Target sequence, a DUF952 domain-containing protein from Hymenobacter: MQFYYRITEVKTWLTAQHTGFFASPDLVVTGFIHASPRHQVLTTANLYFPNESELLALEIDPVLLREAGVELELIWRGERQETFAHIFGAIPISAIRRVLELRRNAAGEFSIQTEPSG

Starting sequence, a 72-residue minibinder: QSFEEGVKYMAQLIEQVYPSFKLKFEIEGDSAEVYIYDENGKLLASALVKKKSALKDLRKAVKKARKAEAAQ

Structure prediction before any mutation:
């Protein structure tokens, strides 16, 4: 089973917990939310969030997403040499398994701070 | 309350994406009357946004507002 990750700011995640769903500007513009496979999380964070020092990666379970009626499509991105996910709707928090904390290290690059033991 | 907060959040996202738009809304149960104005206060579009189809309803309203703005 493969999970997909949405990089977001802490403020946006707090709003999603309050409203019951995660949404973002790309959903407004394109009708879908971009999400990354696990090994692209740090690359994506560094590429698109140059001015942030703290981020979150929302771990999304595609099975739970589908059960909630939200479609997910896998898309090859040649420029990234990787398959990414497009999620066609707001993401209910019930489909988000856990949240990874990302912070910049001494070299100025994001790193994952803590993963739940398990 | 959860619906109203969700509409407010989506309105903020829309204004972030389209800075020339100003959204106002009136909540009534599981629906919201949503109004999209331009920067001069002219009404570009309005729509009923239902809880069950809120994203679809909002995106449709935004498309109407974009067309109206482009026609000016």
């Amino acid at each position: 089973m493969q999970f997909y990750y949405r990089i977001t700011e802490v403020k946006t995640w707090l709003t999603a917990q309050h409203t019951g769903f995660f949404a973002s500007p790309d959903l407004v513009v394109t009708g879908f939310i971009h999400a990354s496979p696990r090994h692209q999380v740090l690359t994506t964070a560094n590429l698109y969030f140059p001015n942030e020092s703290e981020l979150l990666a929302l771990e999304i379970d595609p099975v739970l997403l589908r059960e909630a009626g939200v479609e997910l499509e896998l898309i090859w991105r040649g420029e990234r040499q990787e398959t990414f996910a497009h999620i066609f709707g707001a993401i209910p928090i019930s489909a988000i398994r856990r949240v990874l904390e990302l912070r910049r290290n001494a070299a100025g690059e994001f790193s994952i701070q803590t993963e739940p033991s398990g | 309350q959860s619906f109203e907060e969700g509409v407010k959040y989506m309105a903020q996202l829309i204004e972030q994406v389209y800075p020339s738009f100003k959204l106002k809304f009136e909540i009534e149960g599981d629906s919201a009357e949503v109004y999209i104005y331009d920067e001069n206060g002219k009404l570009l579009a309005s729509a009923l946004v239902k809880k069950k189809s809120a994203l679809k309803d909002l995106r449709k309203a935004v498309k109407k507002a974009r067309k109206a703005e482009a026609a000016q």

The site ran mainly from target T15 to G31, across helices and loops, and included target G89. The binder's first helix set Y9 against target T15 and A23, M10 against target F21, and L13, I14 and V17 along the target stretch from A23 to V29, while S2 and E5 supplied hydrogen bonds. Its second helix contributed L55 and R59.

All structures and binding outcomes described here were computed predictions, and none was measured. Each candidate was made from, and compared with, the best design so far, termed the incumbent. Residues belong to the binder unless identified as the target's.

## Candidate 1: I14T

The I14T variant was predicted to bind the target worse. I14 had rested against target V28, and the smaller, polar threonine may have suited that valine less well. The variant could not be placed reliably, so its contacts were unknown.

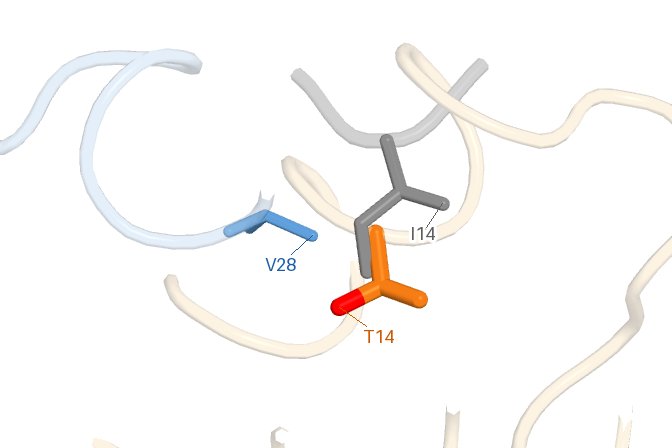
I14T beside target V28, with the old side chain in gray, the new one in orange and the target residue in blue. Here and below, any dashes link polar atoms that lie close in one sampled model; the discussion ignores those that don't recur across predictions.

## Candidate 2: E5H, V17W, R59W

Together, E5H, V17W and R59W were predicted to disfavor complex formation strongly. E5 had hydrogen-bonded to target H18, V17 had lain against target P25, V28 and V29, and R59 had hydrogen-bonded to the backbone of target V28. Two bulky tryptophans may have crowded this surface, but no dependable complex emerged and no single mutation could be blamed.

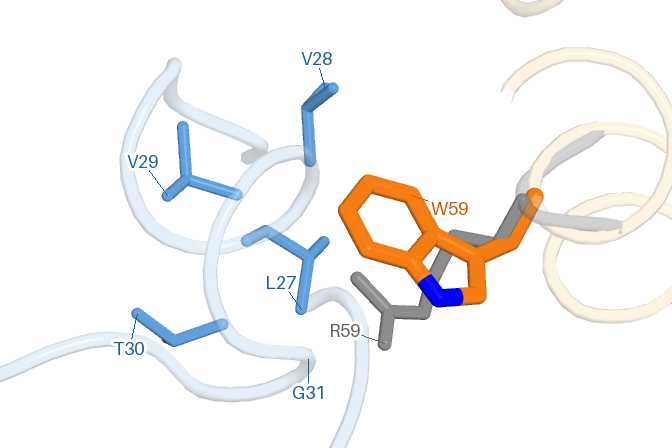
R59W, superimposed on the earlier pose, with target L27, V28, V29, T30 and G31.

## Candidate 3: G6L

The computed change in binding for G6L was a large increase, making this candidate the incumbent. In the first helix, G6 had only grazed target T19 and F21, whereas leucine packed against F21. Covering that aromatic side chain probably helped, as may leucine's greater helical propensity. Elsewhere, M10 gained contact with target L27, Y18 with target V28 and L55 with target G31, while E5 stopped packing against target H18.

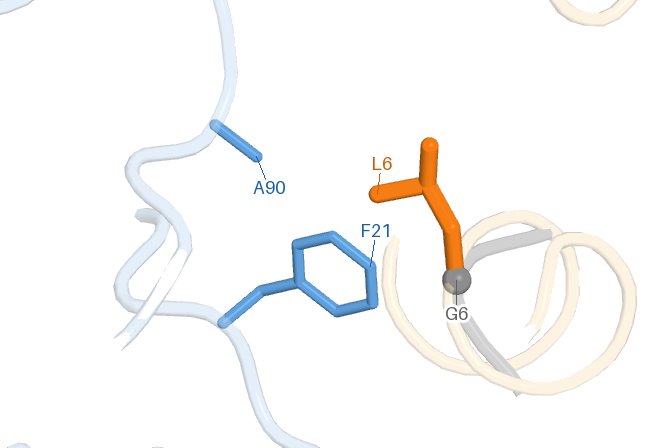
G6L with target F21 and A90, the old binder superimposed on the new pose.

## Candidate 4: R59M

The R59M variant was dropped, being predicted to bind worse. Arginine had hydrogen-bonded to the target backbone at L27, V28 and V29 and leaned on target G31. Methionine met only target V28, and L55 lost target G31. In this background, the nonpolar contact apparently did not repay the lost hydrogen bonds.

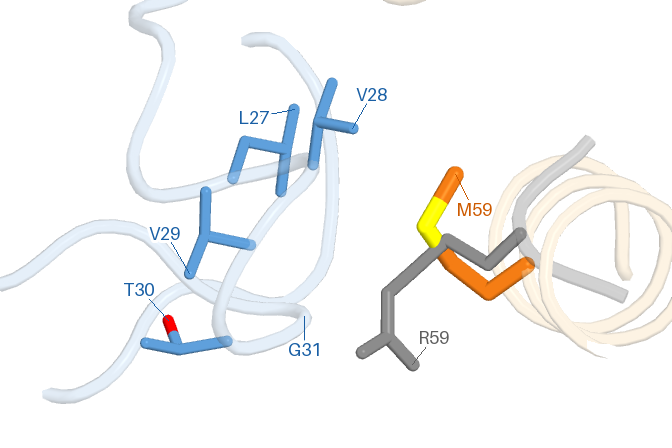
R59M with target L27, V28, V29, T30 and G31.

## Candidate 5: Q1N, L13R, V17M

The variant carrying Q1N, L13R and V17M was predicted to bind far worse. The terminal Q1 had touched target G20, while L13 and V17 had shared the largely nonpolar patch around target P25. No reliable arrangement was found afterward. Placing a charge on that patch was a plausible cause, although L13R was not tested alone.

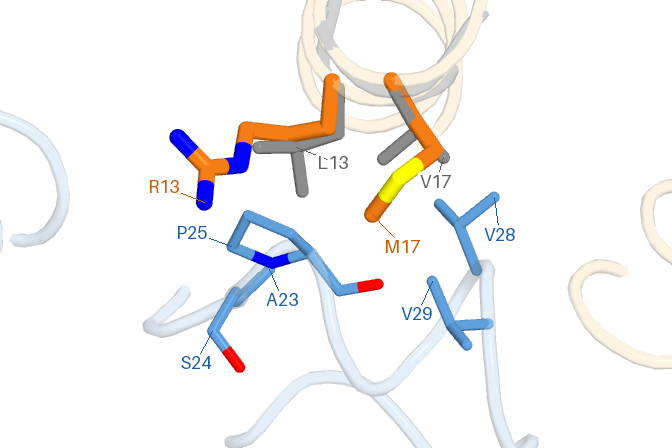
L13R and V17M, superimposed on the earlier pose, with target A23, S24, P25, V28 and V29.

## Candidate 6: K22R

According to the prediction, K22R likely left complex formation unaffected, and the incumbent stood. Neither residue at this first-strand position made a lasting target contact, and the exchange preserved the positive charge.

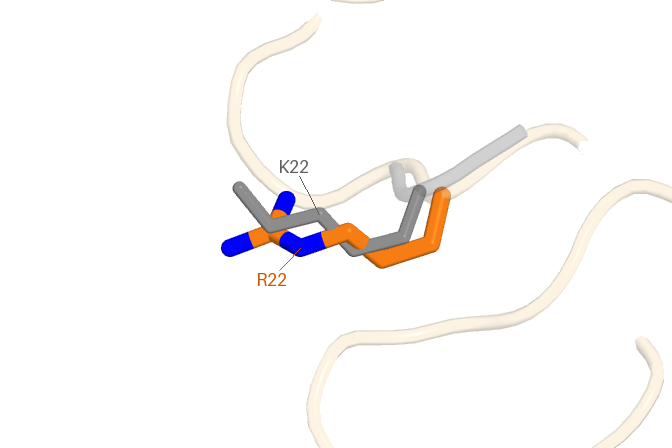
K22R, with no target residue near enough to be drawn.

## Candidate 7: E5N

The computed change in binding for E5N was an increase, and the mutation was carried forward. Both glutamate and asparagine merely brushed target T19. The mutation removed a negative charge from the rim of the interface, but the contacts did not explain the gain.

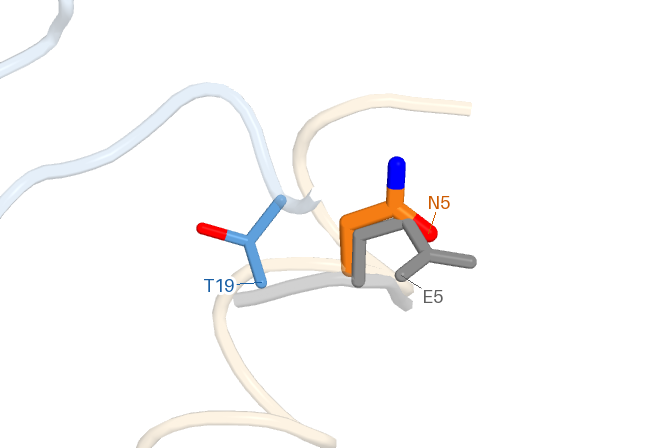
E5N with target T19.

## Candidate 8: L6E

The L6E variant was discarded, with far weaker predicted binding. Glutamate still lay against target F21, as leucine had, so contact alone was evidently insufficient. A carboxylate is costly to strip of water and probably made a poor partner for the nonpolar ring.

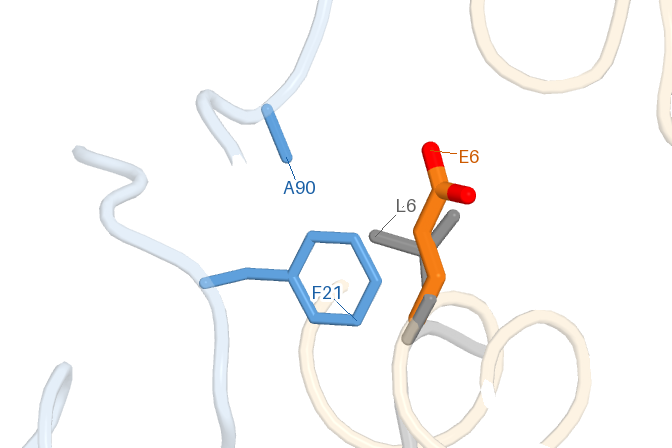
L6E with target F21 and A90.

## Candidate 9: Y9K, Q16L, R59A

The variant combining Y9K, Q16L and R59A was expected to bind far worse. Y9 had covered target T15, T19 and A23, while Q16, further along the first helix, had scarcely reached target P25. Both Y9 and R59 had also hydrogen-bonded to the target backbone. Changing contacts on both helices at once may explain why no credible complex was obtained.

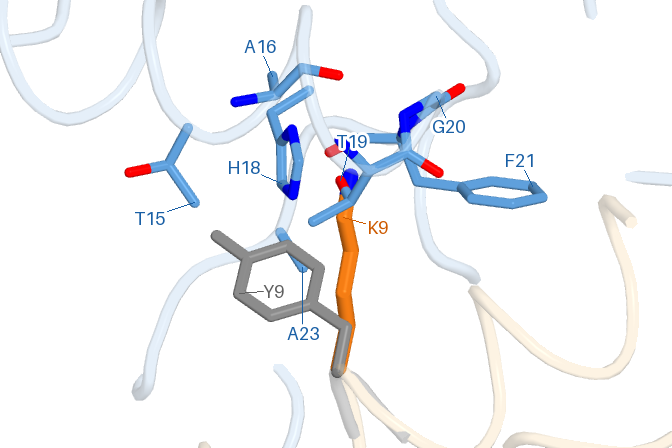
Y9K, superimposed on the earlier pose, with target T15, H18, T19, F21 and A23 among the residues drawn.

## Candidate 10: S2R, A61L

As modelled, S2R with A61L likely disfavored complex formation. Arginine kept serine's contact with target F21, and position 61, in the second helix, had no stable target contact in either design. L13 lost target P25, suggesting a shift in the first helix that could not be assigned to either mutation.

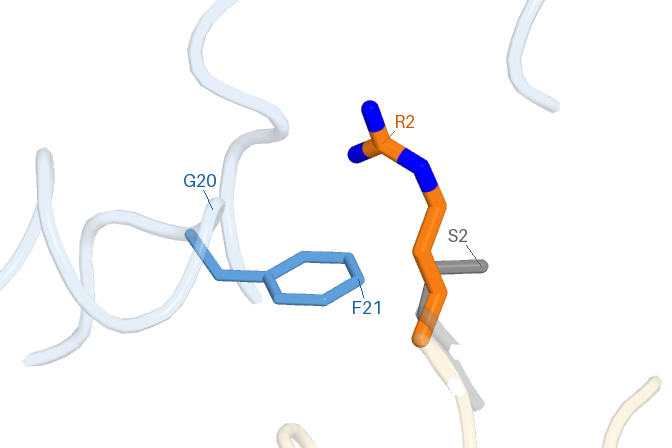
S2R with target G20 and F21.

## Candidate 11: Y9A, L13V, V62I

For Y9A, L13V and V62I together, computed binding increased, and all three entered the incumbent. A9 retained only target T19, giving up tyrosine's wider packing and its backbone hydrogen bond. V13 kept target A23, S24 and P25 and added target V28, which I62 now skimmed from the second helix. N5 gained target F21, while Y18 lost target V28. Smaller side chains may have let the first helix settle differently, though their separate contributions were unresolved.

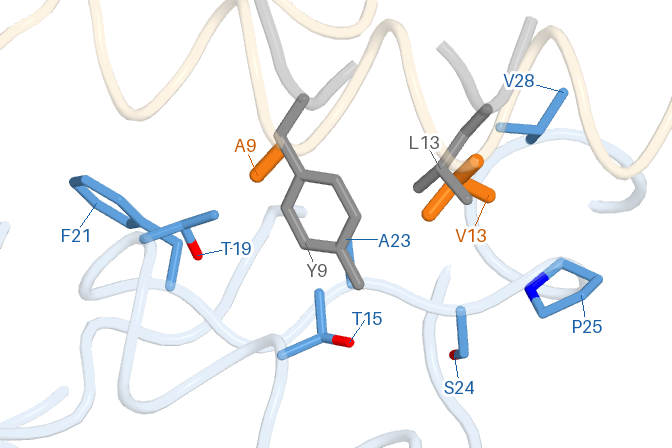
L13V and Y9A with target T15, T19, F21, A23, S24, P25 and V28.

## Candidate 12: A9F, I14V, I62L

The A9F, I14V and I62L variant was rejected, being predicted to bind far worse. Phenylalanine reached beyond target T19 to target F21, F22, A23 and A90, and positions 14 and 62 met target V28 much as before. However, N5 lost target F21, and V13 lost target A23 and S24. The large ring may have won its contacts at its neighbors' expense.

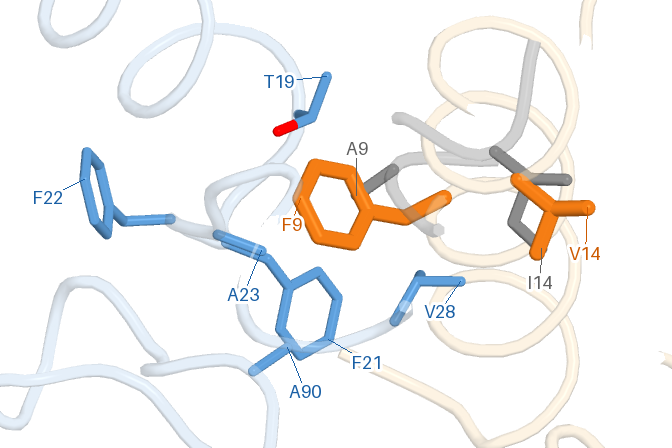
A9F and I14V with target T19, F21, F22, A23, V28 and A90.

## Candidate 13: Q12H

The Q12H variant was predicted to bind less well. Q12, in the first helix, had lightly touched target T15 and T19. Histidine held no persistent contact, and A9 lost target T19, suggesting that this peripheral position influenced the packing beside it.

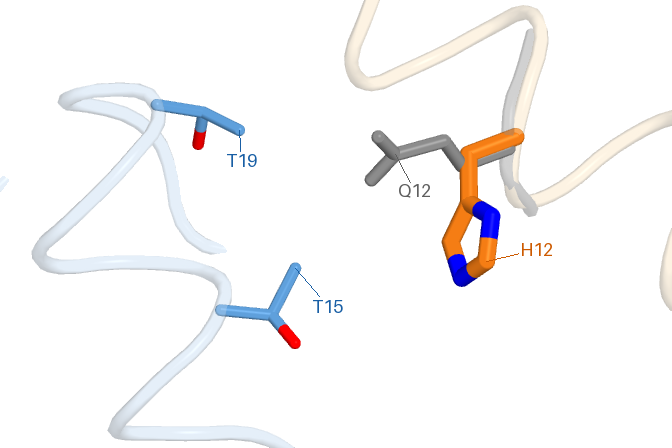
Q12H with target T15 and T19.

## Candidate 14: A9S, I14G, Q16R

Jointly, A9S, I14G and Q16R were computed to disfavor complex formation by a wide margin. Packing of position 9 against target T19, and of position 14 against target V28, faded to glancing contact. V13 also lost target P25, and L55 lost target F88. New contacts, including R16 with target P25 and Q1 with target G20 and F21, apparently could not compensate. Glycine may also have destabilized the helix.

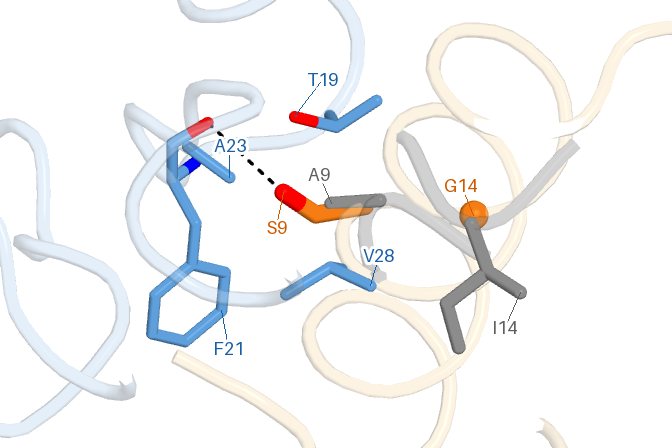
A9S and I14G with target T19, F21, A23 and V28.

## Candidate 15: E28K, R59M

The computed change in binding for E28K with R59M was an increase, giving a new incumbent. Position 28, in the first strand, made no lasting target contact before or after. Methionine exchanged arginine's backbone hydrogen bonds for packing against target V28, which Y18 also regained. Because R59M alone had fared worse earlier, the gain might have reflected the charge reversal at position 28, the mutations adopted in between, or both.

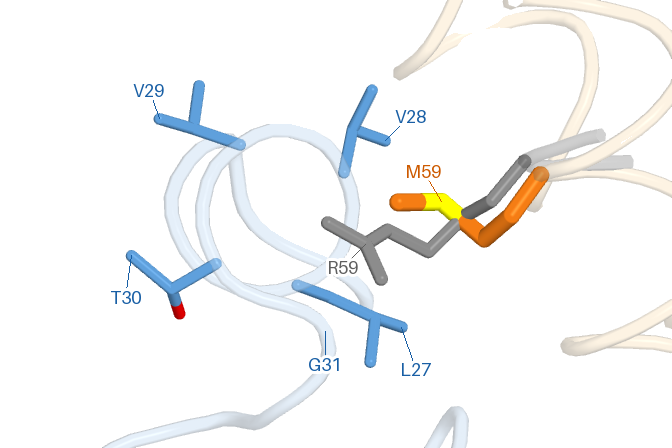
R59M beside target L27, V28, V29, T30 and G31.

## Candidate 16: Q12E, Y18Q

The Q12E and Y18Q variant was set aside, with weaker predicted binding. Position 12 now grazed only target T15, and the loop residue at 18 no longer rested on target V28. A9 lost target T19, and V13 lost target P25. Either the added charge or the missing aromatic ring could have loosened the interface.

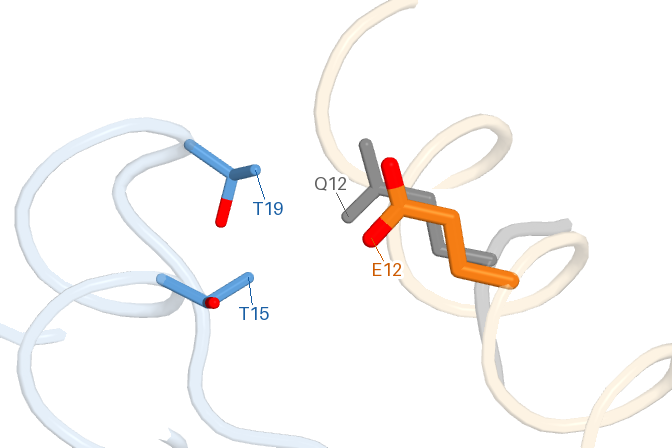
Q12E with target T15 and T19.

## Candidate 17: L6T, L55F, M59E

The variant bearing L6T, L55F and M59E was predicted to bind far worse. L6 had covered target F21, L55 target L27 and F88, and M59 target V28. No trustworthy placement remained. Polar residues at 6 and 59 probably suited those nonpolar partners poorly, and the bulkier F55 may have added strain.

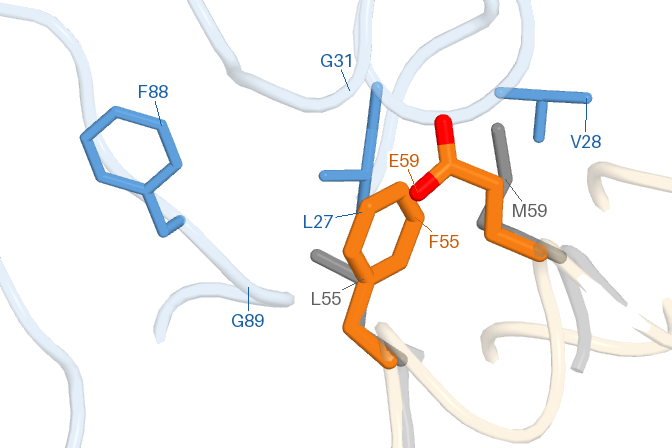
L55F and M59E, superimposed on the earlier pose, with target L27, V28, G31, F88 and G89.

## The final design and the target's preferences

Candidate 15 was the best overall, carrying E5N, G6L, Y9A, L13V, E28K, R59M and V62I. Its interface was modelled with confidence, and it was predicted to bind far better than the starting design.

Final sequence: QSFENLVKAMAQVIEQVYPSFKLKFEIKGDSAEVYIYDENGKLLASALVKKKSALKDLMKAIKKARKAEAAQ

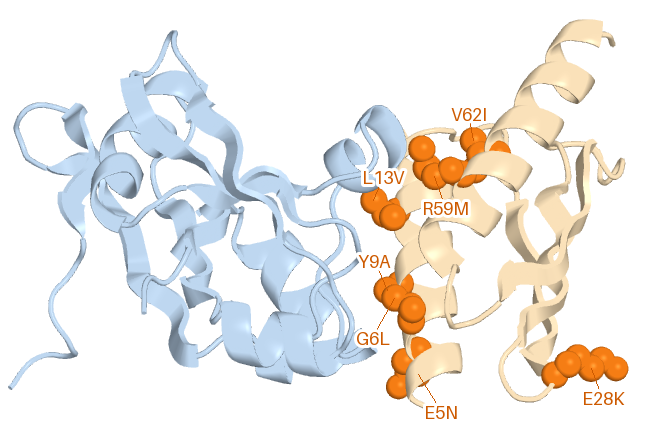
The final complex, with the target in pale blue, the binder in pale orange and side chains that differ from the start as orange spheres.

The predictions favored a largely nonpolar helical face spanning target F21 and the patch formed by target P25, L27, V28 and V29. The clearest preference was for leucine at position 6, against target F21, where glycine and glutamate were both far poorer. Beside it, neutral asparagine was preferred to glutamate at position 5. Hydrophobic V13, I14, V17 and Y18 gathered around target V28, while M10 and L55 covered target L27. Alanine at 9 and methionine at 59 succeeded only within combinations, and arginine had been preferred at 59 in an earlier background.

The predictions argued against threonine at 14 and histidine at 12. Less directly, through combined mutations, they also argued against charge at 13, glycine at 14, loss of the ring at 18 and tryptophan at 17 and 59. Overall, they favored moderately sized nonpolar side chains that covered target F21 and V28 while preserving their neighbors' packing.